The target is Mediator of RNA polymerase II transcription subunit 11 from Phlebobranchia, and the binder is a 69-residue helical minibinder.

Target sequence: MTTPVQVESVEIRVKKLEDIEKKIVSAIHSAGLTMQELSKDKPTDRNLDKHTSTFLQNLDEAETELATQINYLTQVATNHQHEGSCYSARKRAQLFHEAIAQISTQVNEMVSTCSTKPNT

Starting design: MKEEEIEELLEIAEKLIEKSDEETKEILEELKDLLEKIIKSGSATLKQYIGIAKIANVFIKGYFEESNS

Here is the predicted structure of the unmutated complex.
Amino acid sequence: MTTPVQVESVEIRVKKLEDIEKKIVSAIHSAGLTMQELSKDKPTDRNLDKHTSTFLQNLDEAETELATQINYLTQVATNHQHEGSCYSARKRAQLFHEAIAQISTQVNEMVSTCSTKPNT
Amino acid sequence: MKEEEIEELLEIAEKLIEKSDEETKEILEELKDLLEKIIKSGSATLKQYIGIAKIANVFIKGYFEESNS
């Protein structure tokens, strides 16, 4: 039988958000390596491809995990009950989801510029 | 992230601004502003880290699309 979950779920969620932060920090580090390579007198395509691929992978992993945490917080708020005390958890989940959507939107806009005219 | 890593990224962004056209410079200046605020406050929130990653994504994707001619 499981113990009361609400207290442990908050602590576990904080830990998972810290892990997401670490992945975002890793993505930023890879972006820095990409930018450092671009600042060199003789940048190589191999290093650029390596660092951009690592950046995109870390960002995608962080985005996926953040979306998972937002969905979990939304489900917990719904299942637990619709009290005012759950408002801050839903708001945090909404804000994180909006951040993911904004990142995804910028990537999609750049891809659309390459393939077809943008939706303007 | 350690303050040293943020300072290194700021220095790289400044160097790239010197080499960049006006559109890219605006993107890098946004990144620079965010990094400077983090250095001044001594810490970064998750929202600020997401903001850095967002701006970096715009720069990297835009640079390769414009350079791939």

All structures here are computed, and every verdict on binding is a prediction from a modelled interface, with nothing measured.

The binder's third helix lies along a largely hydrophobic, helical face of the target. Binder L46, Y49 and I50 meet the region around target E21, I24 and F96, while binder F59, I60, Y63 and F64 reach toward target M35, L38 and L48. From the first two helices, binder I12, L16 and L31 converge on target M35. Each candidate carries substitutions in the binder and is compared with the current lead, initially this starting design.

Is binding to the target preserved in the L46S/F59L candidate?

Result: No, it is predicted to be reduced. In the third helix, L46 rests against target E21 and F96, and F59 against target M35 and L38. The candidate has no reliable modelled placement. Both substitutions remove hydrophobic surface, a plausible cost, though their effects cannot be separated.

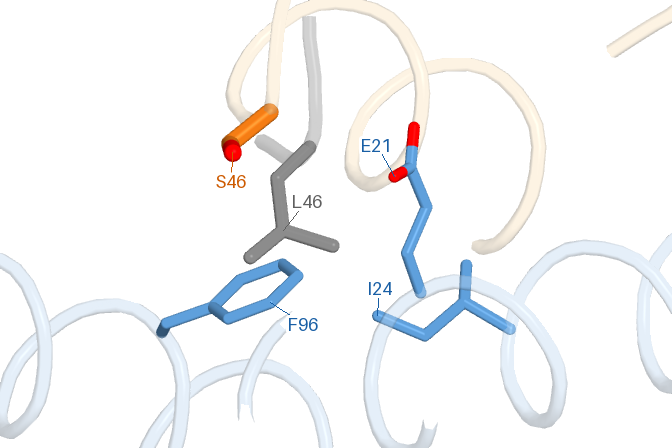
L46S is shown near target E21, I24 and F96, with the old side chain gray, the new one orange and target residues blue. These views use one predicted model apiece and draw its polar contacts as dashes; the text follows the consensus of the predictions, so the two can differ.

How is binding affected by K47E/A56Q?

Result: Positively, with a large predicted gain. In the third helix, K47 has no lasting contact, whereas E47 touches target F96. A56 meets target F55, but the longer Q56 lies against target I28, A31 and M35 and hydrogen-bonds to the I28 backbone. Glutamine may suit this spot because it offers both a packing surface and a polar tip. Binder L46, I50 and I60 also gain contacts, with target I24, I100 and M35 respectively. The substitutions share the credit, and both enter the current lead.

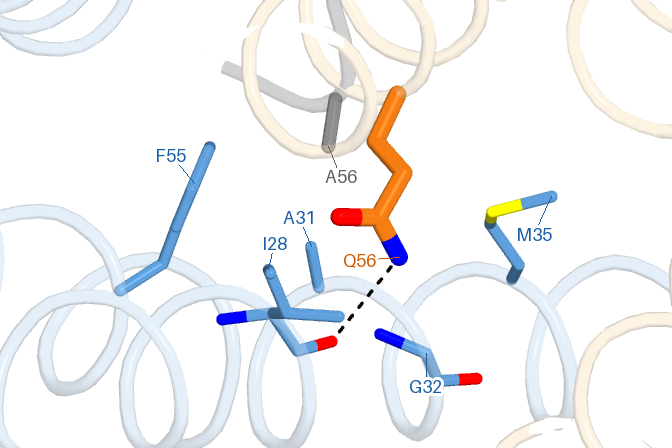
A56Q is shown with target I28, A31, G32, M35 and F55.

Is K19I/I52T likely to hurt the interaction?

Result: Yes, the prediction is much worse. K19, in the first helix, hydrogen-bonds to the backbone of target S39, and I52, in the third, leans on target I28. Isoleucine cannot make that side-chain bond, and threonine is smaller and more polar than the residue it replaces. Either change could explain why no dependable arrangement emerges.

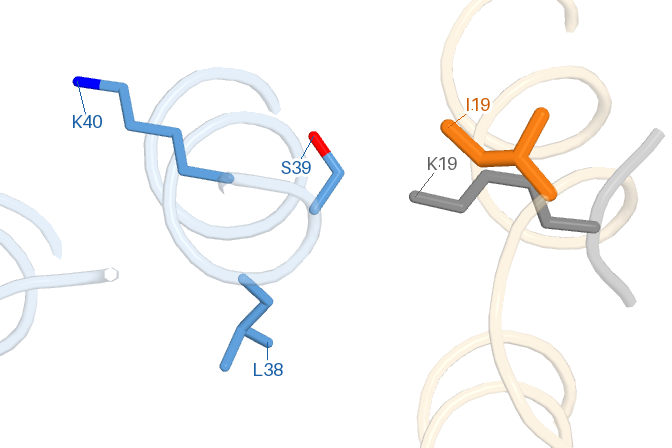
K19I is shown beside target L38, S39 and K40.

Is E47L bad news for binding?

Result: Yes, the model makes it very bad news. E47 touches target F96, which might seem a natural partner for leucine, yet the candidate cannot be placed with confidence. That contact alone does not explain the loss, but it suggests glutamate's charge or polarity matters at this end of the third helix.

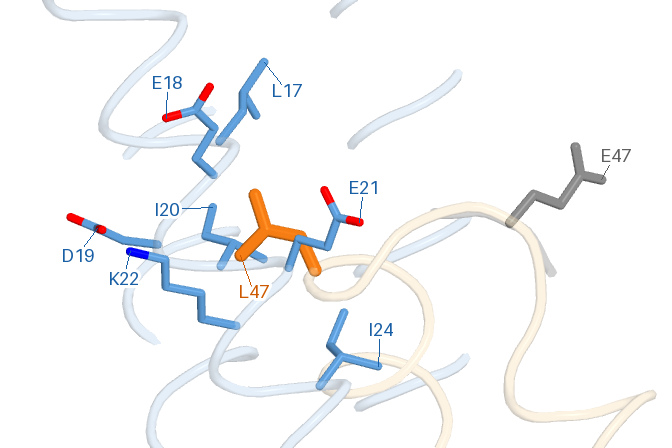
E47L is shown with the candidate laid onto the earlier design's pose, near target I20, E21 and I24.

Would L16V/I50W outcompete the current lead for the target?

Result: No, it is predicted to lose by a wide margin. L16, in the first helix, touches target M35 and S39, while I50, in the third, nestles among target I24, F96 and I100. The modelled complex becomes uncertain. Valine may fall short of its partners, tryptophan may crowd its site, or both.

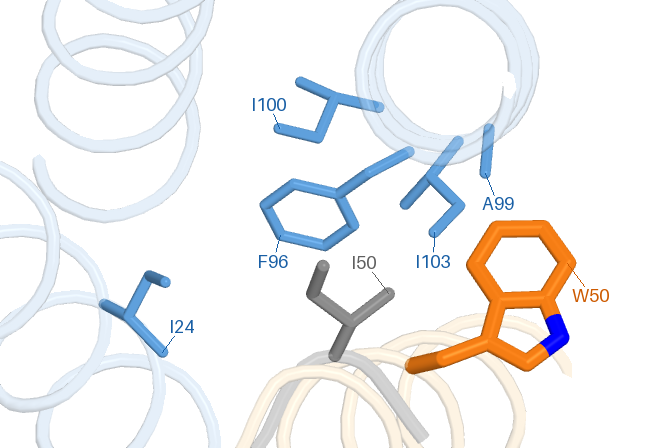
I50W is shown among target I24, F96, A99, I100 and I103.

Does L46M/A53I preserve binding?

Result: It is predicted to be preserved and improved. M46 keeps leucine's partners, target E21, I24 and F96. Midway along the same helix, A53 only grazes target I28, F55 and I103, whereas I53 presses against them and reaches target L59. Binder Y49 also picks up target I24. Filling this hydrophobic hollow is a plausible reason for the gain, although neither substitution is tested alone. Both are carried forward.

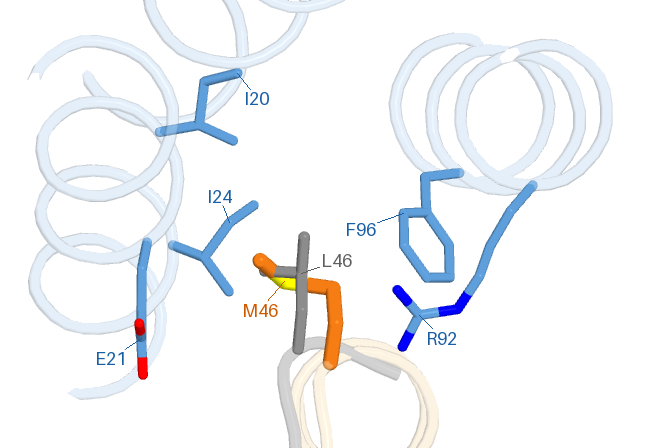
L46M is shown with target I20, E21, I24, R92 and F96.

What does I12K/M46V do to binding?

Result: The predicted effect is strongly negative, and the binder's position becomes unclear. I12, in the first helix, lies against target M35 and Q36, so lysine brings a charge to a partly hydrophobic contact. Valine at 46 may be too short to span target E21, I24 and F96 as methionine and leucine do.

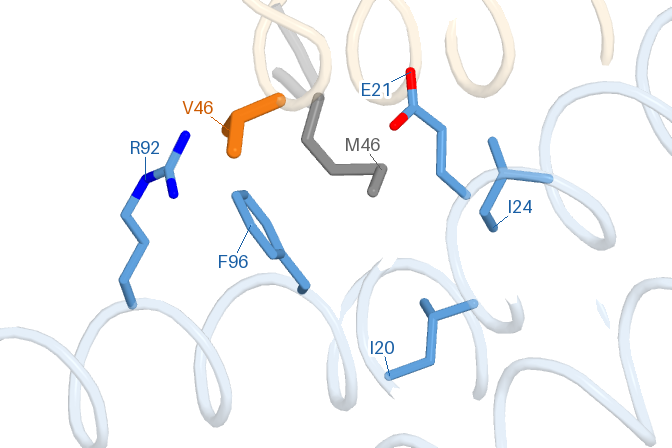
M46V is shown with the candidate laid onto the earlier design's pose, near target I20, E21, I24, R92 and F96.

Should we expect I60V/Y63M to hurt the interaction?

Result: Yes, it is predicted to hurt considerably. Late in the third helix, I60 contacts target A31, T34, M35 and M110, while V60 keeps only T34 and M110. M63 still meets target L38, as Y63 does, but without a broad aromatic ring. Thinner packing is a reasonable inference, with either substitution possibly responsible.

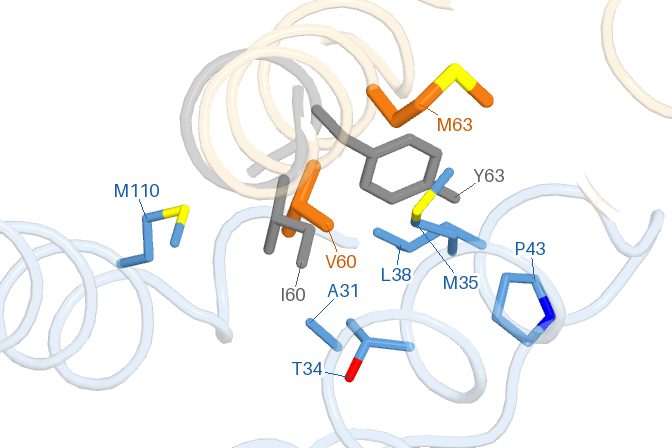
I60V and Y63M are shown with target A31, T34, M35, L38 and M110.

Would N57G/N68Y be bad news for the binder?

Result: No, the prediction is neither good nor bad. N57, in the third helix, touches target I103 and hydrogen-bonds to target Q106, whereas glycine merely brushes target I103 and V107. Near the chain's end, N68 skims target T113, and Y68 settles against target C114. Binder I53 gains target I24, while binder I60 loses target M35 and M110. Gains and losses may cancel, and the current lead stays.

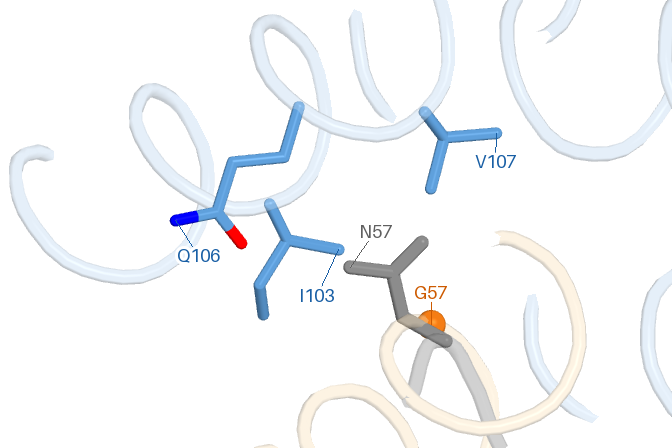
N57G is shown near target I103, Q106 and V107.

Could M1W/L31D outcompete the current lead?

Result: No, it is expected to lose heavily, and no convincing complex is found. M1, in the opening loop, covers target V25 and I28, and L31, in the second helix, touches target M35. Aspartate puts a charge at a hydrophobic contact and could also disturb the binder's fold, while tryptophan may fit poorly in methionine's place.

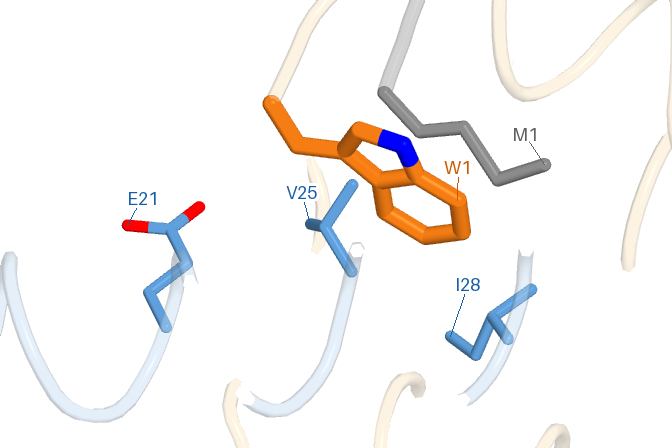
M1W is shown near target E21, V25 and I28.

Does binding survive I12M/Q56R?

Result: No, it is predicted to fall sharply, with no trustworthy placement. Q56 fits against target I28, A31 and M35 while bonding to the I28 backbone, and the longer, charged arginine may be unable to match that geometry. M12 stays hydrophobic but changes the shape offered to target M35 and Q36, so it could contribute too.

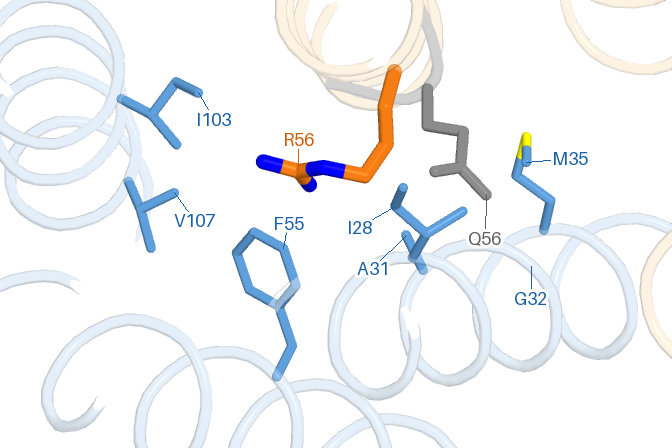
Q56R is shown with target I28, A31, G32, M35 and F55.

How does K61I affect binding?

Result: Positively, according to the model. K61, in the third helix, hardly reaches target M110, whereas I61 sits against target Q106. A compact hydrophobic side chain may cover this edge of the interface better than a flexible, charged one. The gain belongs to this substitution alone, and it joins the current lead.

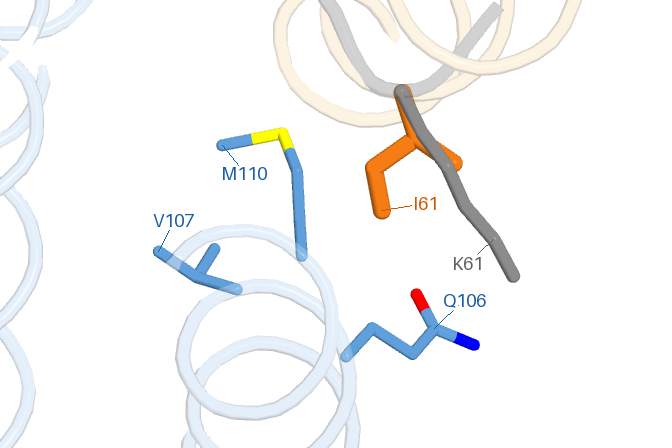
K61I is shown beside target Q106, V107 and M110.

Is S67A likely to harm the interaction?

Result: No, the predicted interaction stays about the same. At the end of the third helix, neither serine nor alanine makes a persistent target contact, which probably explains the indifference. Binder I50 loses touch with target I100 at no evident cost. The substitution is not kept.

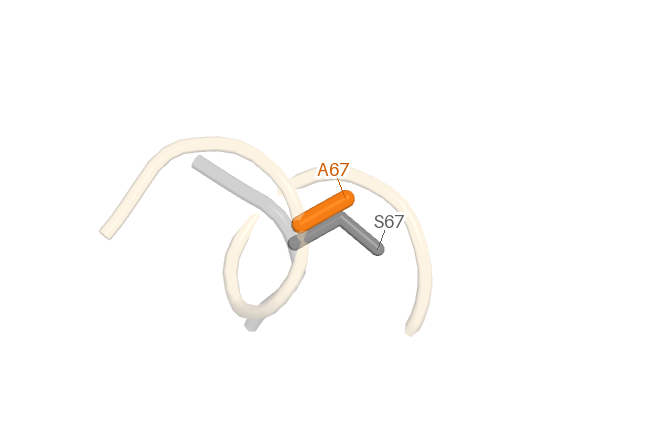
S67A is shown with no target residue close enough to be drawn.

Does F59W/I60M spell bad news for binding?

Result: Yes, the predicted loss is large. These third-helix neighbours both touch target M35, and I60 also meets target A31, T34 and M110. The candidate's placement is unresolved. A larger ring beside a longer, unbranched side chain may disrupt a close fit, though the blame cannot be divided.

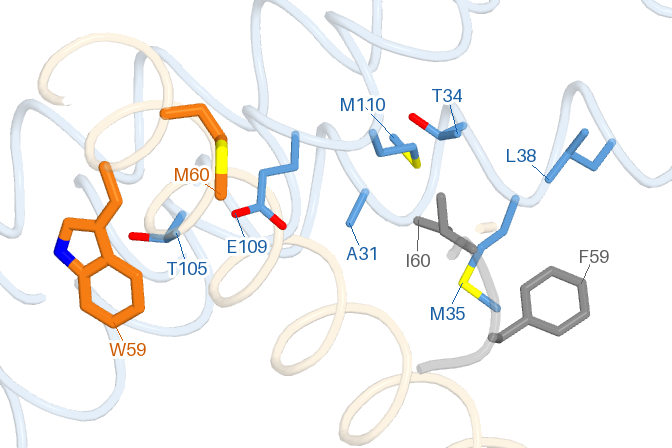
I60M and F59W are shown with the candidate laid onto the earlier design's pose, near target A31, T34, M35, L38 and M110.

Would N57V outcompete the current lead?

Result: Plausibly not, as they are predicted to be evenly matched. Valine trades asparagine's contact with target I103 and hydrogen bond to target Q106 for hydrophobic contacts with target F55 and V107, while binder I53 loses target L59. As with glycine at this position, the hydrogen bond appears dispensable. N57 stays.

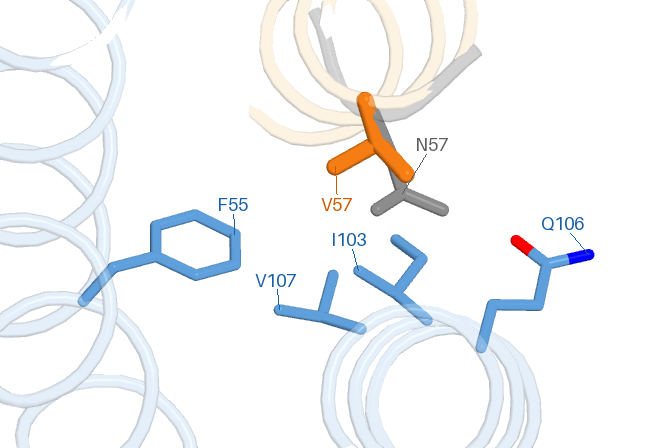
N57V is shown with target F55, I103, Q106 and V107.

Is binding preserved with I12E/E47Q?

Result: No, it is predicted to be greatly reduced, leaving no reliable complex. In the current lead, E47 forms a salt bridge with target R92 besides touching target F96. Neutral glutamine cannot supply that charge pairing, which may also explain leucine's earlier result. However, E12 puts a charge where isoleucine meets target M35 and Q36, so the cause is not isolated.

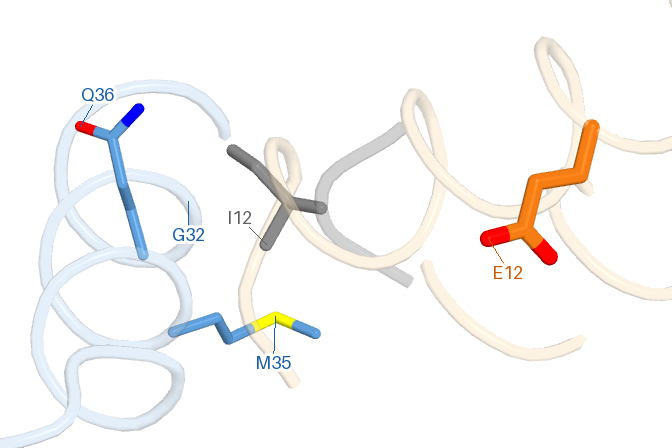
I12E is shown with the candidate laid onto the earlier design's pose, near target G32, M35 and Q36.

The best design overall carries L46M/K47E/A53I/A56Q/K61I. It is predicted to bind far better than the start, and its interface is modelled with confidence.

Final design: MKEEEIEELLEIAEKLIEKSDEETKEILEELKDLLEKIIKSGSATMEQYIGIIKIQNVFIIGYFEESNS

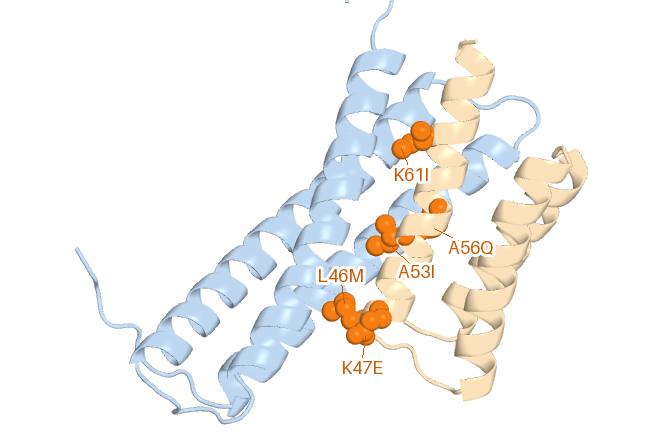
The whole final complex is shown with the target pale blue, the binder pale orange and the side chains that differ from the start as orange spheres.

The predictions favor a binder whose third helix fits closely along the target's hydrophobic face. At one end, they favor a long hydrophobic side chain at binder 46 against target I24 and F96, with glutamate at 47 within reach of target R92. In the middle, they favor isoleucine at 53 among target I28, F55, L59 and I103, and glutamine at 56 bonding to the target I28 backbone. Farther along, they favor isoleucine at 61 against target Q106. Binder I12, L16, L31, F59 and I60 surround target M35, while binder Y49, I50, I52, Y63 and F64 extend the hydrophobic cover. Binder positions 57 and 67 appear tolerant.

The clearest thing to avoid is replacing E47 with leucine, and probably with other neutral residues. Paired substitutions also caution against charges at binder 12 or 31, arginine at 56, shortening the hydrophobic contact residues, and tryptophan at 1, 50 or 59, though none of these is tested alone.